The target was a JAB domain-containing protein from Bacteroidota.

Target sequence: MMKINFKVTPDVEAKIEGALRKAGDFETGGILIGKKVEDNSFEIIDVSISDEDNKYSIASFIRGVKKSDLLLRKHYKSKTGYYIGEWHSHPNFSLSPSHQDIATMLGILADDNYGVMFNILMITKLNNNKLDYQGYFFHRNLHEIIVLEKSPAPNILYK

Starting minibinder sequence: SIKETIRALEKLIRRVKRAIIKKTRLAIEDGGNKEKNEILVYIQEEQLDSLIPMLKIIIKKYLAQ

Co-folded model of the target and the binder:
């Protein structure tokens, strides 16, 4: 069975948690920036956070929505990572994707104008006042959604 | 044969990569937003490079008996 892992850096976890606290019962989200770190592993290194007026996505970037390009341009210039997907919150729902969530991710993959070959959807919420999340891998050439396995922090033993 | 199938899929992956890159370059040359299109090409190239090793693993697993 194919396993795909993902790792979210502590900095990104803190950014998302803060965004969820600010949004409360309202949905928020944005773009995921990451890189492949091994053959079956991705690391999420940065995120954008939608604001009151704009939801940030690869689609908003294409439409020219103000400020939707900032994160993509930053990582393009530094070559530190690239668009690998999108995230949003389910403050009052499970971490499972809705039918609309699935249709949106598949629609991005089907549109040759984006050139996106895979997509990670990260669904988030606050459980007992702590960040909880699940990742889902969508691939252009597979007809199934792969639930991503979270990579734990390394255990470092000191004497 | 399994070897012939793997070789055909690798050829297909390379053809798709070339076709996407060519199409993206043509869209850039239409003159709209040059930097936006360069960013899209970067995303496309990085995603393909990440996928090729994973697709090879998936193909080998799917074809393994």

All structures and changes in binding described here were predicted by computation, and none was observed in an experiment.

## Variant 1: Q44→S

The starting design served as the template, the reference for each variant until a higher-scoring one replaced it. Q44→S shortened a glutamine on the binder's second helix that lay against target G115. The variant scored far below the template, and the model could not place it on the target with confidence. Serine may have been too short to reach the loop carrying G115, but without a reliable pose this remained conjecture.

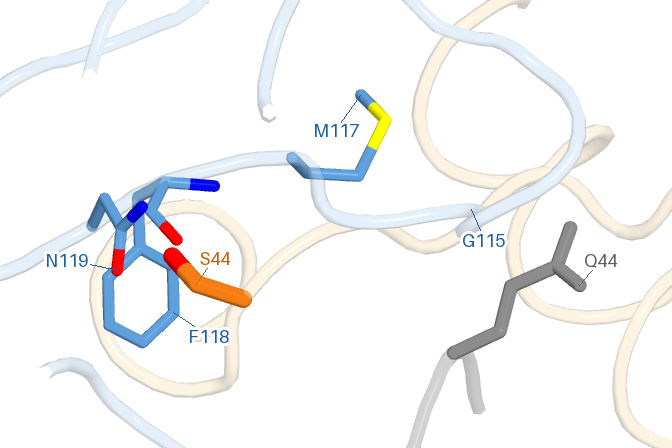
Q44→S is laid onto the template's pose near target G115, M117 and F118, with the old side chain gray, the new one orange and target residues blue. Throughout, dashed lines are the polar contacts of just the one model drawn; the discussion ignores those that don't recur across predictions.

## Variant 2: I58→V

I58→V removed a single carbon from a side chain that rested on target M2, late in the second helix. Predicted binding was essentially unchanged, and the template was kept. Valine only grazed M2, while binder V16 gained a contact with target M117. Close packing at position 58 seemed to matter little.

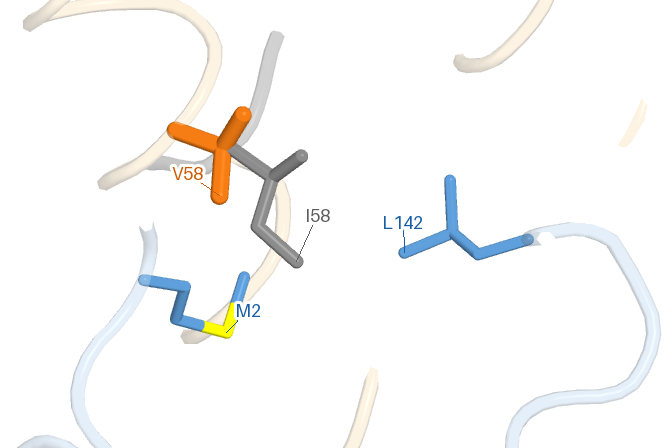
I58→V is shown beside target M2 and L142.

## Variant 3: Q47→K

Q47→K altered the middle of the second helix, where the glutamine packed against target Y82 and F118 and hydrogen-bonded to the backbone of Y83, M117 and F118. The variant was predicted to bind far worse, and no dependable pose emerged. A glutamine amide can both donate and accept hydrogen bonds, which suits an exposed stretch of backbone. Lysine can only donate, and its charge was probably costly to bury.

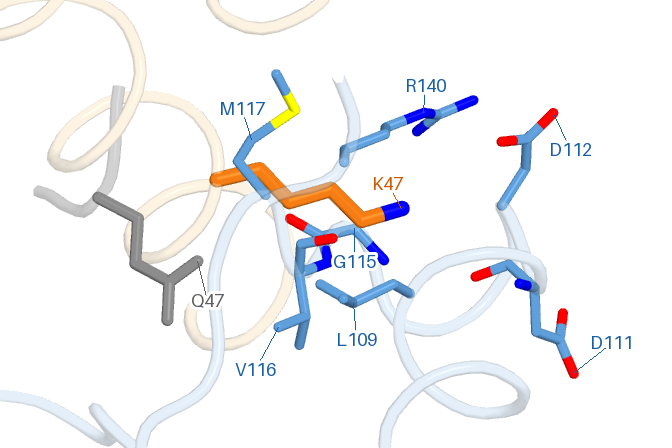
Q47→K is superimposed on the template's pose, with target D112, V116 and M117 among the residues drawn.

## Variant 4: I39→N

I39→N placed an amide where a second-helix isoleucine had nestled among target F61, R73 and Y76. The variant was inferior by the score. Asparagine still touched F61 and Y76 and hydrogen-bonded to the backbone of target L72, but it lost R73. Elsewhere, binder M54 left target F137, and the first helix made new contacts. The added hydrogen bond apparently did not repay the loss of nonpolar surface against the aromatic rings.

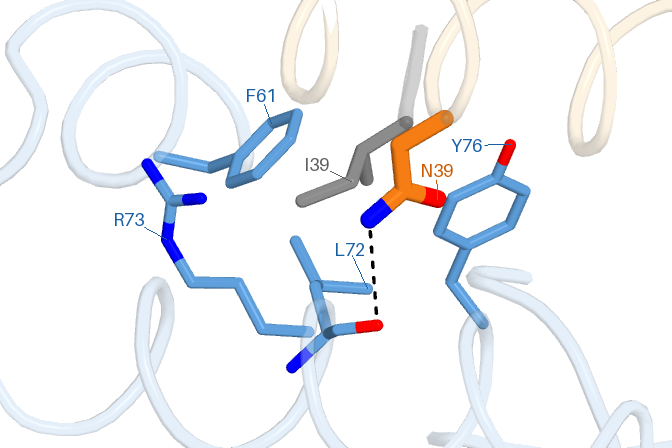
I39→N is shown among target F61, L72, R73 and Y76.

## Variant 5: E46→N + P53→S

E46→N + P53→S changed two residues of the second helix. E46 had packed against target Y82, and P53 had only brushed target K36 and D39. The variant scored far above the template and replaced it.

N46 kept the contact with Y82, while S53 packed against target K36 and hydrogen-bonded to it. Binder L12 settled onto target M117, R140 and N141, although binder Q47 lost its hold on Y82 and Y83, and binder L48 left M117. Proline lacks the backbone NH needed for helical hydrogen bonding, so its removal plausibly steadied the helix as well as supplying a hydroxyl. Neither substitution was tested alone, however, and the gain could be assigned only to the pair.

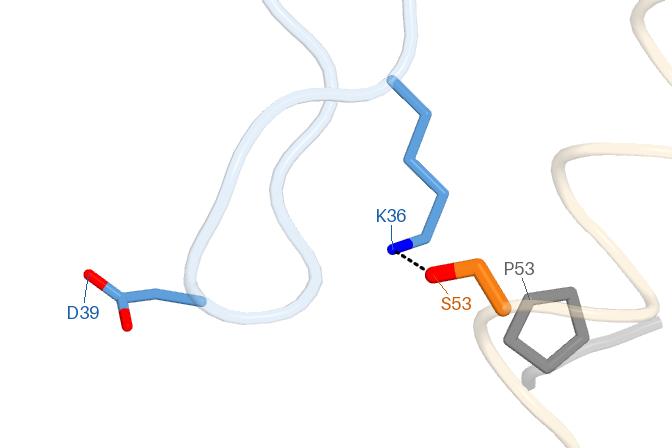
P53→S is shown with target K36 and D39.

## Variant 6: E38→V + L40→A

Earlier in the second helix, E38→V + L40→A replaced a glutamate hydrogen-bonded to target Y76 and a leucine lying against target F61 and I62. This variant was predicted to bind worse than the new template. V38 touched Y76 without the hydrogen bond, and A40 made no lasting contact with the target. Uncovering the hydrophobic patch at F61 and I62 was a likely cost, though the two effects were not separated.

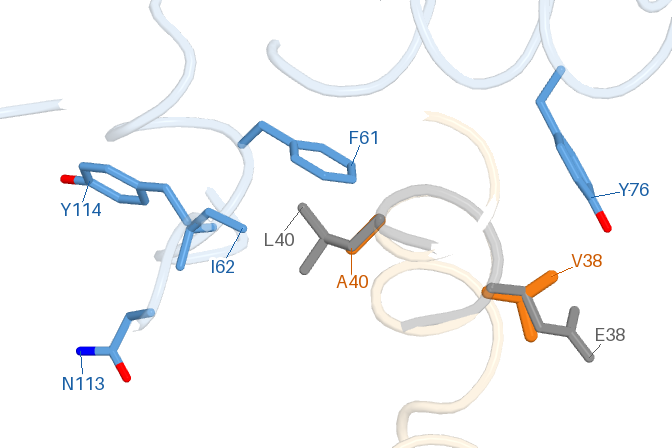
E38→V + L40→A is shown with target F61, I62 and Y76.

## Variant 7: M54→L

M54→L exchanged one hydrophobic residue for another on the second helix, where methionine contacted target M2, K36, F42 and F137. The score fell far below the template's. Leucine met target I4, K36 and N40, and reached neither phenylalanine. Although the two side chains are similar in volume, methionine is longer and unbranched, which probably let it fit against rings that leucine could not reach.

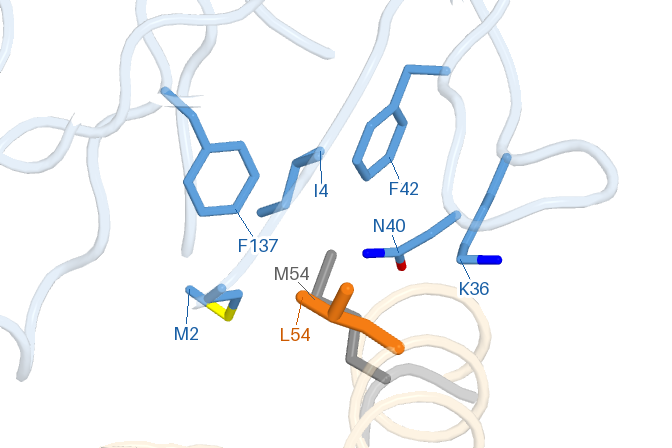
M54→L is shown amid target M2, I4, K36, N40, F42 and F137.

## Variant 8: Q47→Y

Q47→Y put an aromatic ring in place of the glutamine, which in this template lay against target V116 and F118 and bonded to the backbone of M117 and F118. The variant scored below the template. Tyrosine kept the packing and the bond to F118, added a contact with target Y82, and traded the M117 backbone bond for one to Y83. Binder S50 and M54 both lost touch with target K36, suggesting that the ring was accommodated at the expense of the fit farther along the helix.

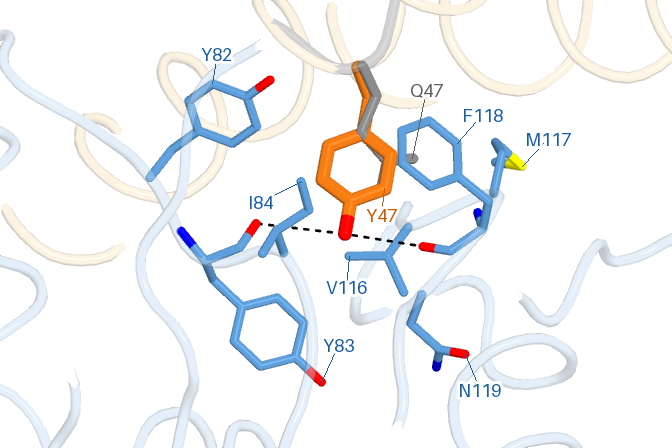
Q47→Y is shown with target Y82, Y83, V116, M117 and F118.

## Variant 9: A8→S

On the first helix, A8→S added a hydroxyl to an alanine in glancing contact with target N141. By the score, the variant was far inferior. S8 packed against N141 and formed a backbone hydrogen bond with it, while binder A19 lost target G115. These contacts did not explain so large a drop, though serine's lower helix propensity may have contributed.

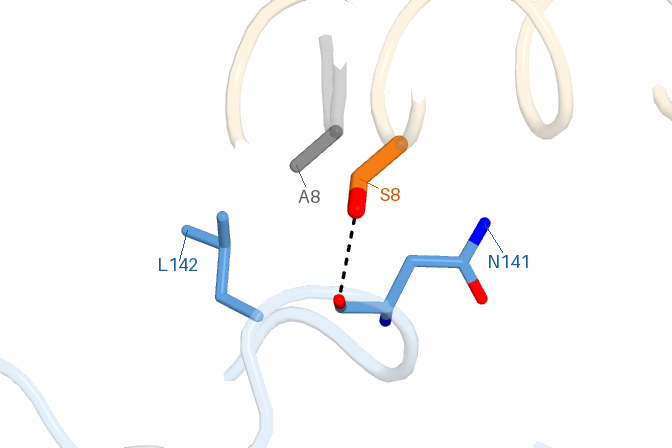
A8→S is shown next to target N141 and L142.

## Variant 10: I57→T

I57→T introduced a smaller, more polar side chain late in the second helix, where isoleucine leaned on target N40. The variant was predicted to bind much worse. Threonine still touched N40, but contacts shifted elsewhere: binder Q47 and L48 regained earlier partners, while binder R15 and A19 parted from target M117 and G115. Isoleucine's nonpolar bulk may have helped to seat the binder as a whole.

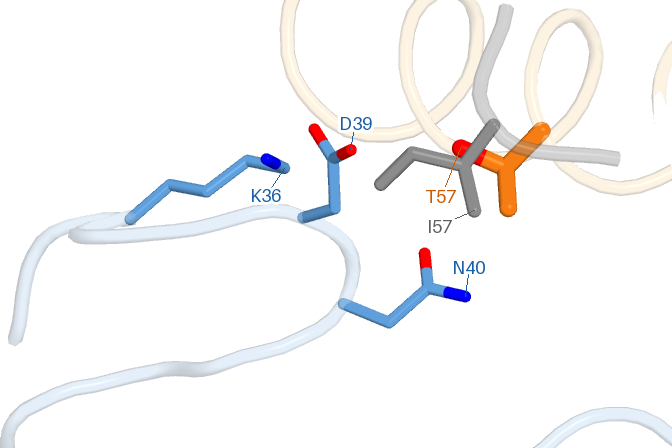
I57→T is shown near target K36, D39 and N40.

## Variant 11: Q47→W

Q47→W brought the largest side chain to the site where glutamine touched target V116 and F118 and bonded to the backbone of M117 and F118. The variant scored far below the template and could not be placed reliably. Taken with lysine and tyrosine, the result suggested that this site favored a slim, neutral amide over either charge or bulk.

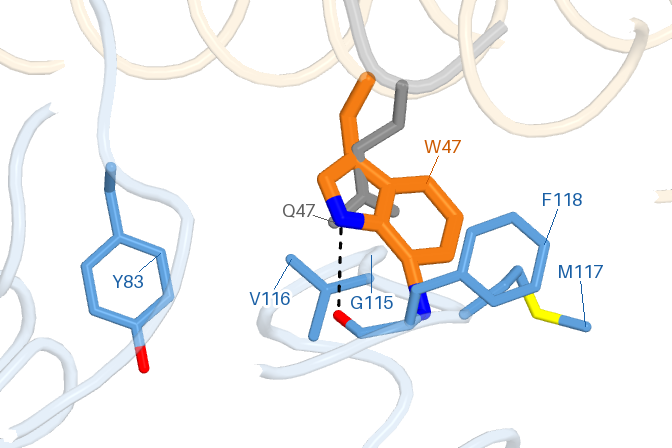
Q47→W is overlaid on the template's pose beside target Y83, V116, M117 and F118.

## Variant 12: I57→W

I57→W enlarged the residue resting on target N40. The result was far inferior to the template by the score. Tryptophan contacted both D39 and N40 of the target, but binder L12 lost target N141 and binder A19 lost G115. Since threonine had also scored poorly, the position appeared to depend on a moderately sized aliphatic group more than on the extent of local contact.

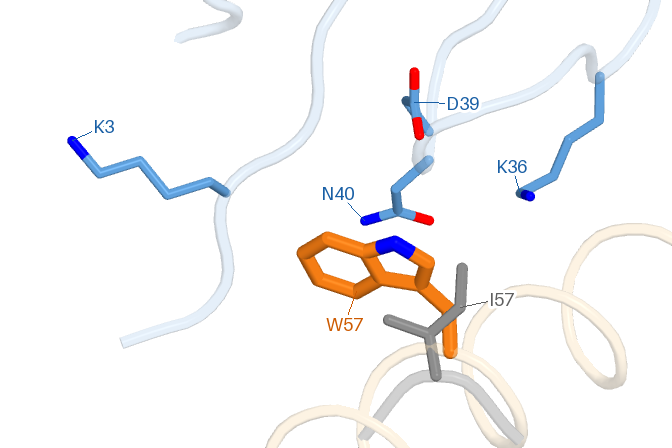
I57→W is shown with target K3, K36, D39 and N40.

## Variant 13: L12→S

L12→S put a small polar residue on the first helix, where leucine had packed against target M117, R140 and N141. The variant was predicted to bind better and became the template.

Serine retained the M117 contact and hydrogen-bonded to target H139. Binder T5 now reached target L142, binder D49 formed a salt bridge with target K36, and binder S53 bonded to target D39. Some packing against target K36 and G115 was lost. The smaller residue may have let the helices settle differently while giving the histidine a polar partner.

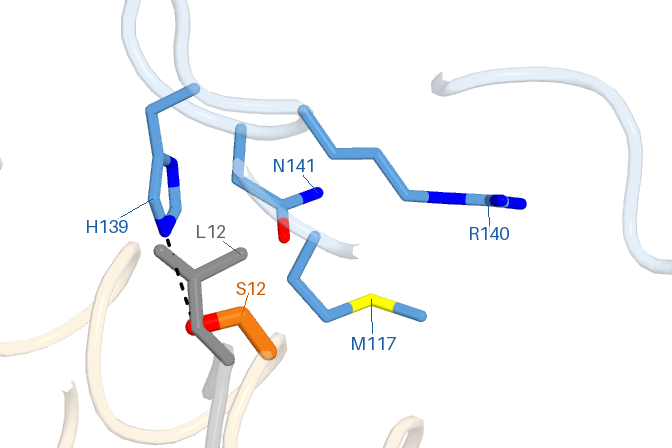
L12→S is shown among target M117, H139, R140 and N141.

## Variant 14: R15→Q + K23→H

R15→Q + K23→H replaced two basic residues of the first helix. R15 had lain against target M117 and R140, close to the latter's positive charge, and K23 had bonded to the backbone of target N113. The variant scored about level with the template and was not carried forward. Q15 preserved the packing and added a hydrogen bond to target N141, while H23 maintained the bond to N113. Any repulsion between the arginines was probably mild, unless the substitutions offset each other.

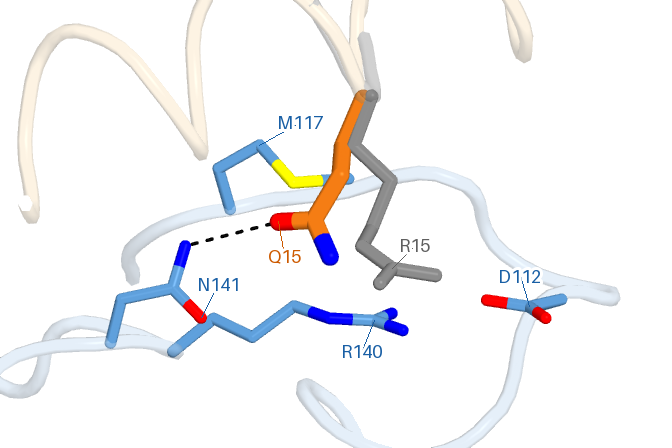
R15→Q is shown with target D112, M117, R140 and N141.

## Variant 15: R15→E

R15→E reversed the charge of the arginine lying against target M117 and R140. Predicted binding hardly moved, so the template stood. Glutamate kept that packing, formed a salt bridge with R140 and hydrogen-bonded to target N141. Ion pairs near solvent often gain little more than they cost in lost hydration, which could explain why positive, neutral and negative residues fared alike here.

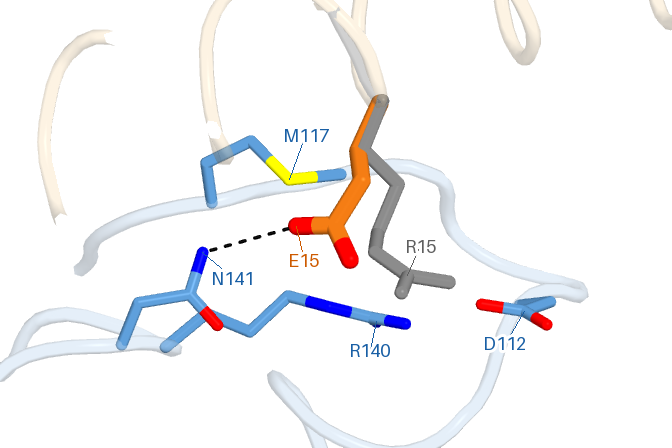
R15→E is shown beside target D112, M117, R140 and N141.

## Variant 16: E38→D

E38→D shortened the second-helix glutamate, which in this template rested against target Y76. The variant was neither superior nor inferior by the score, and glutamate was retained. Aspartate touched Y76 as well, so side-chain length seemed unimportant. This tolerance hinted, without proving it, that L40→A had been the costlier part of variant 6.

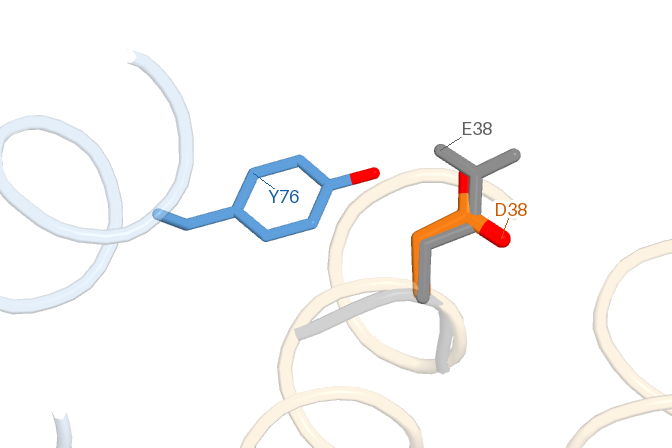
E38→D is shown against target Y76.

## Variant 17: K23→Y

K23→Y replaced the first-helix lysine that hydrogen-bonded to the backbone of target N113. The variant was predicted to bind about as well as the template and was not adopted. Tyrosine packed against N113 and bonded to the backbone of both D112 and N113. Lysine, histidine and tyrosine had all reached this target loop, which apparently discriminated little among them.

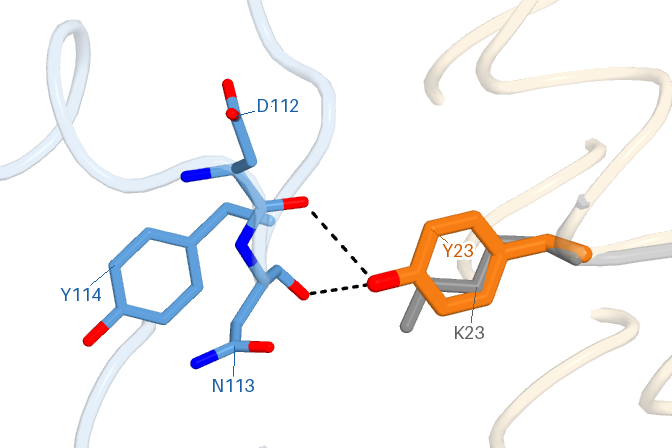
K23→Y is shown with target D112, N113 and Y114.

## The final design and the target's preferences

The best design overall was variant 13, which carried L12→S + E46→N + P53→S. It was predicted to bind far better than the starting design, and its interface was modelled with confidence.

Final sequence: SIKETIRALEKSIRRVKRAIIKKTRLAIEDGGNKEKNEILVYIQENQLDSLISMLKIIIKKYLAQ

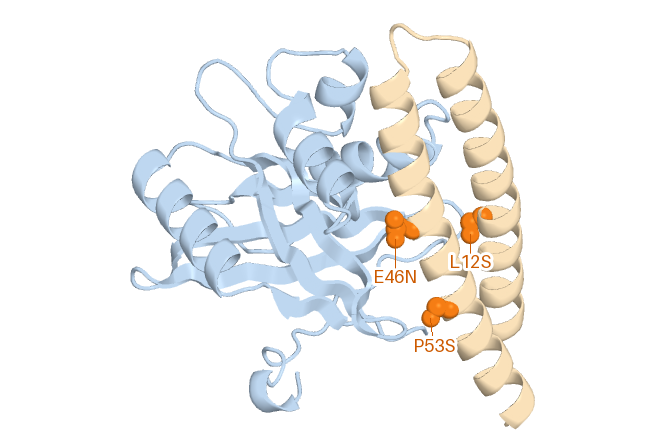
The whole final complex is shown with the target pale blue, the binder pale orange and the side chains that differ from the start as orange spheres.

The predictions favored a binder whose second helix carried most of the interface. At one end, hydrophobic I39 and L40 covered the target surface around F61, I62 and Y76. In the middle, Q44 and Q47 offered neutral amides to the target backbone at Y114, M117 and F118. At the other end, flexible M54 reached target F42 and F137, and aliphatic I57 lay against D39 and N40. Binder E35, K36, Y42, I43 and L51 also lined the interface, but their importance was not tested.

Around this core, the predictions favored asparagine at 46 together with serine in place of proline at 53. On the first helix, they preferred serine at 12, facing target H139, but alanine at 8. Positions 15 and 23 accepted varied side chains, and 38 and 58 tolerated conservative shortening. The changes to avoid, by the same predictions, were a polar residue at 39, a short one at 44 and probably at 40, positive charge or aromatic bulk at 47, branched leucine at 54, and either a small polar or a very large side chain at 57.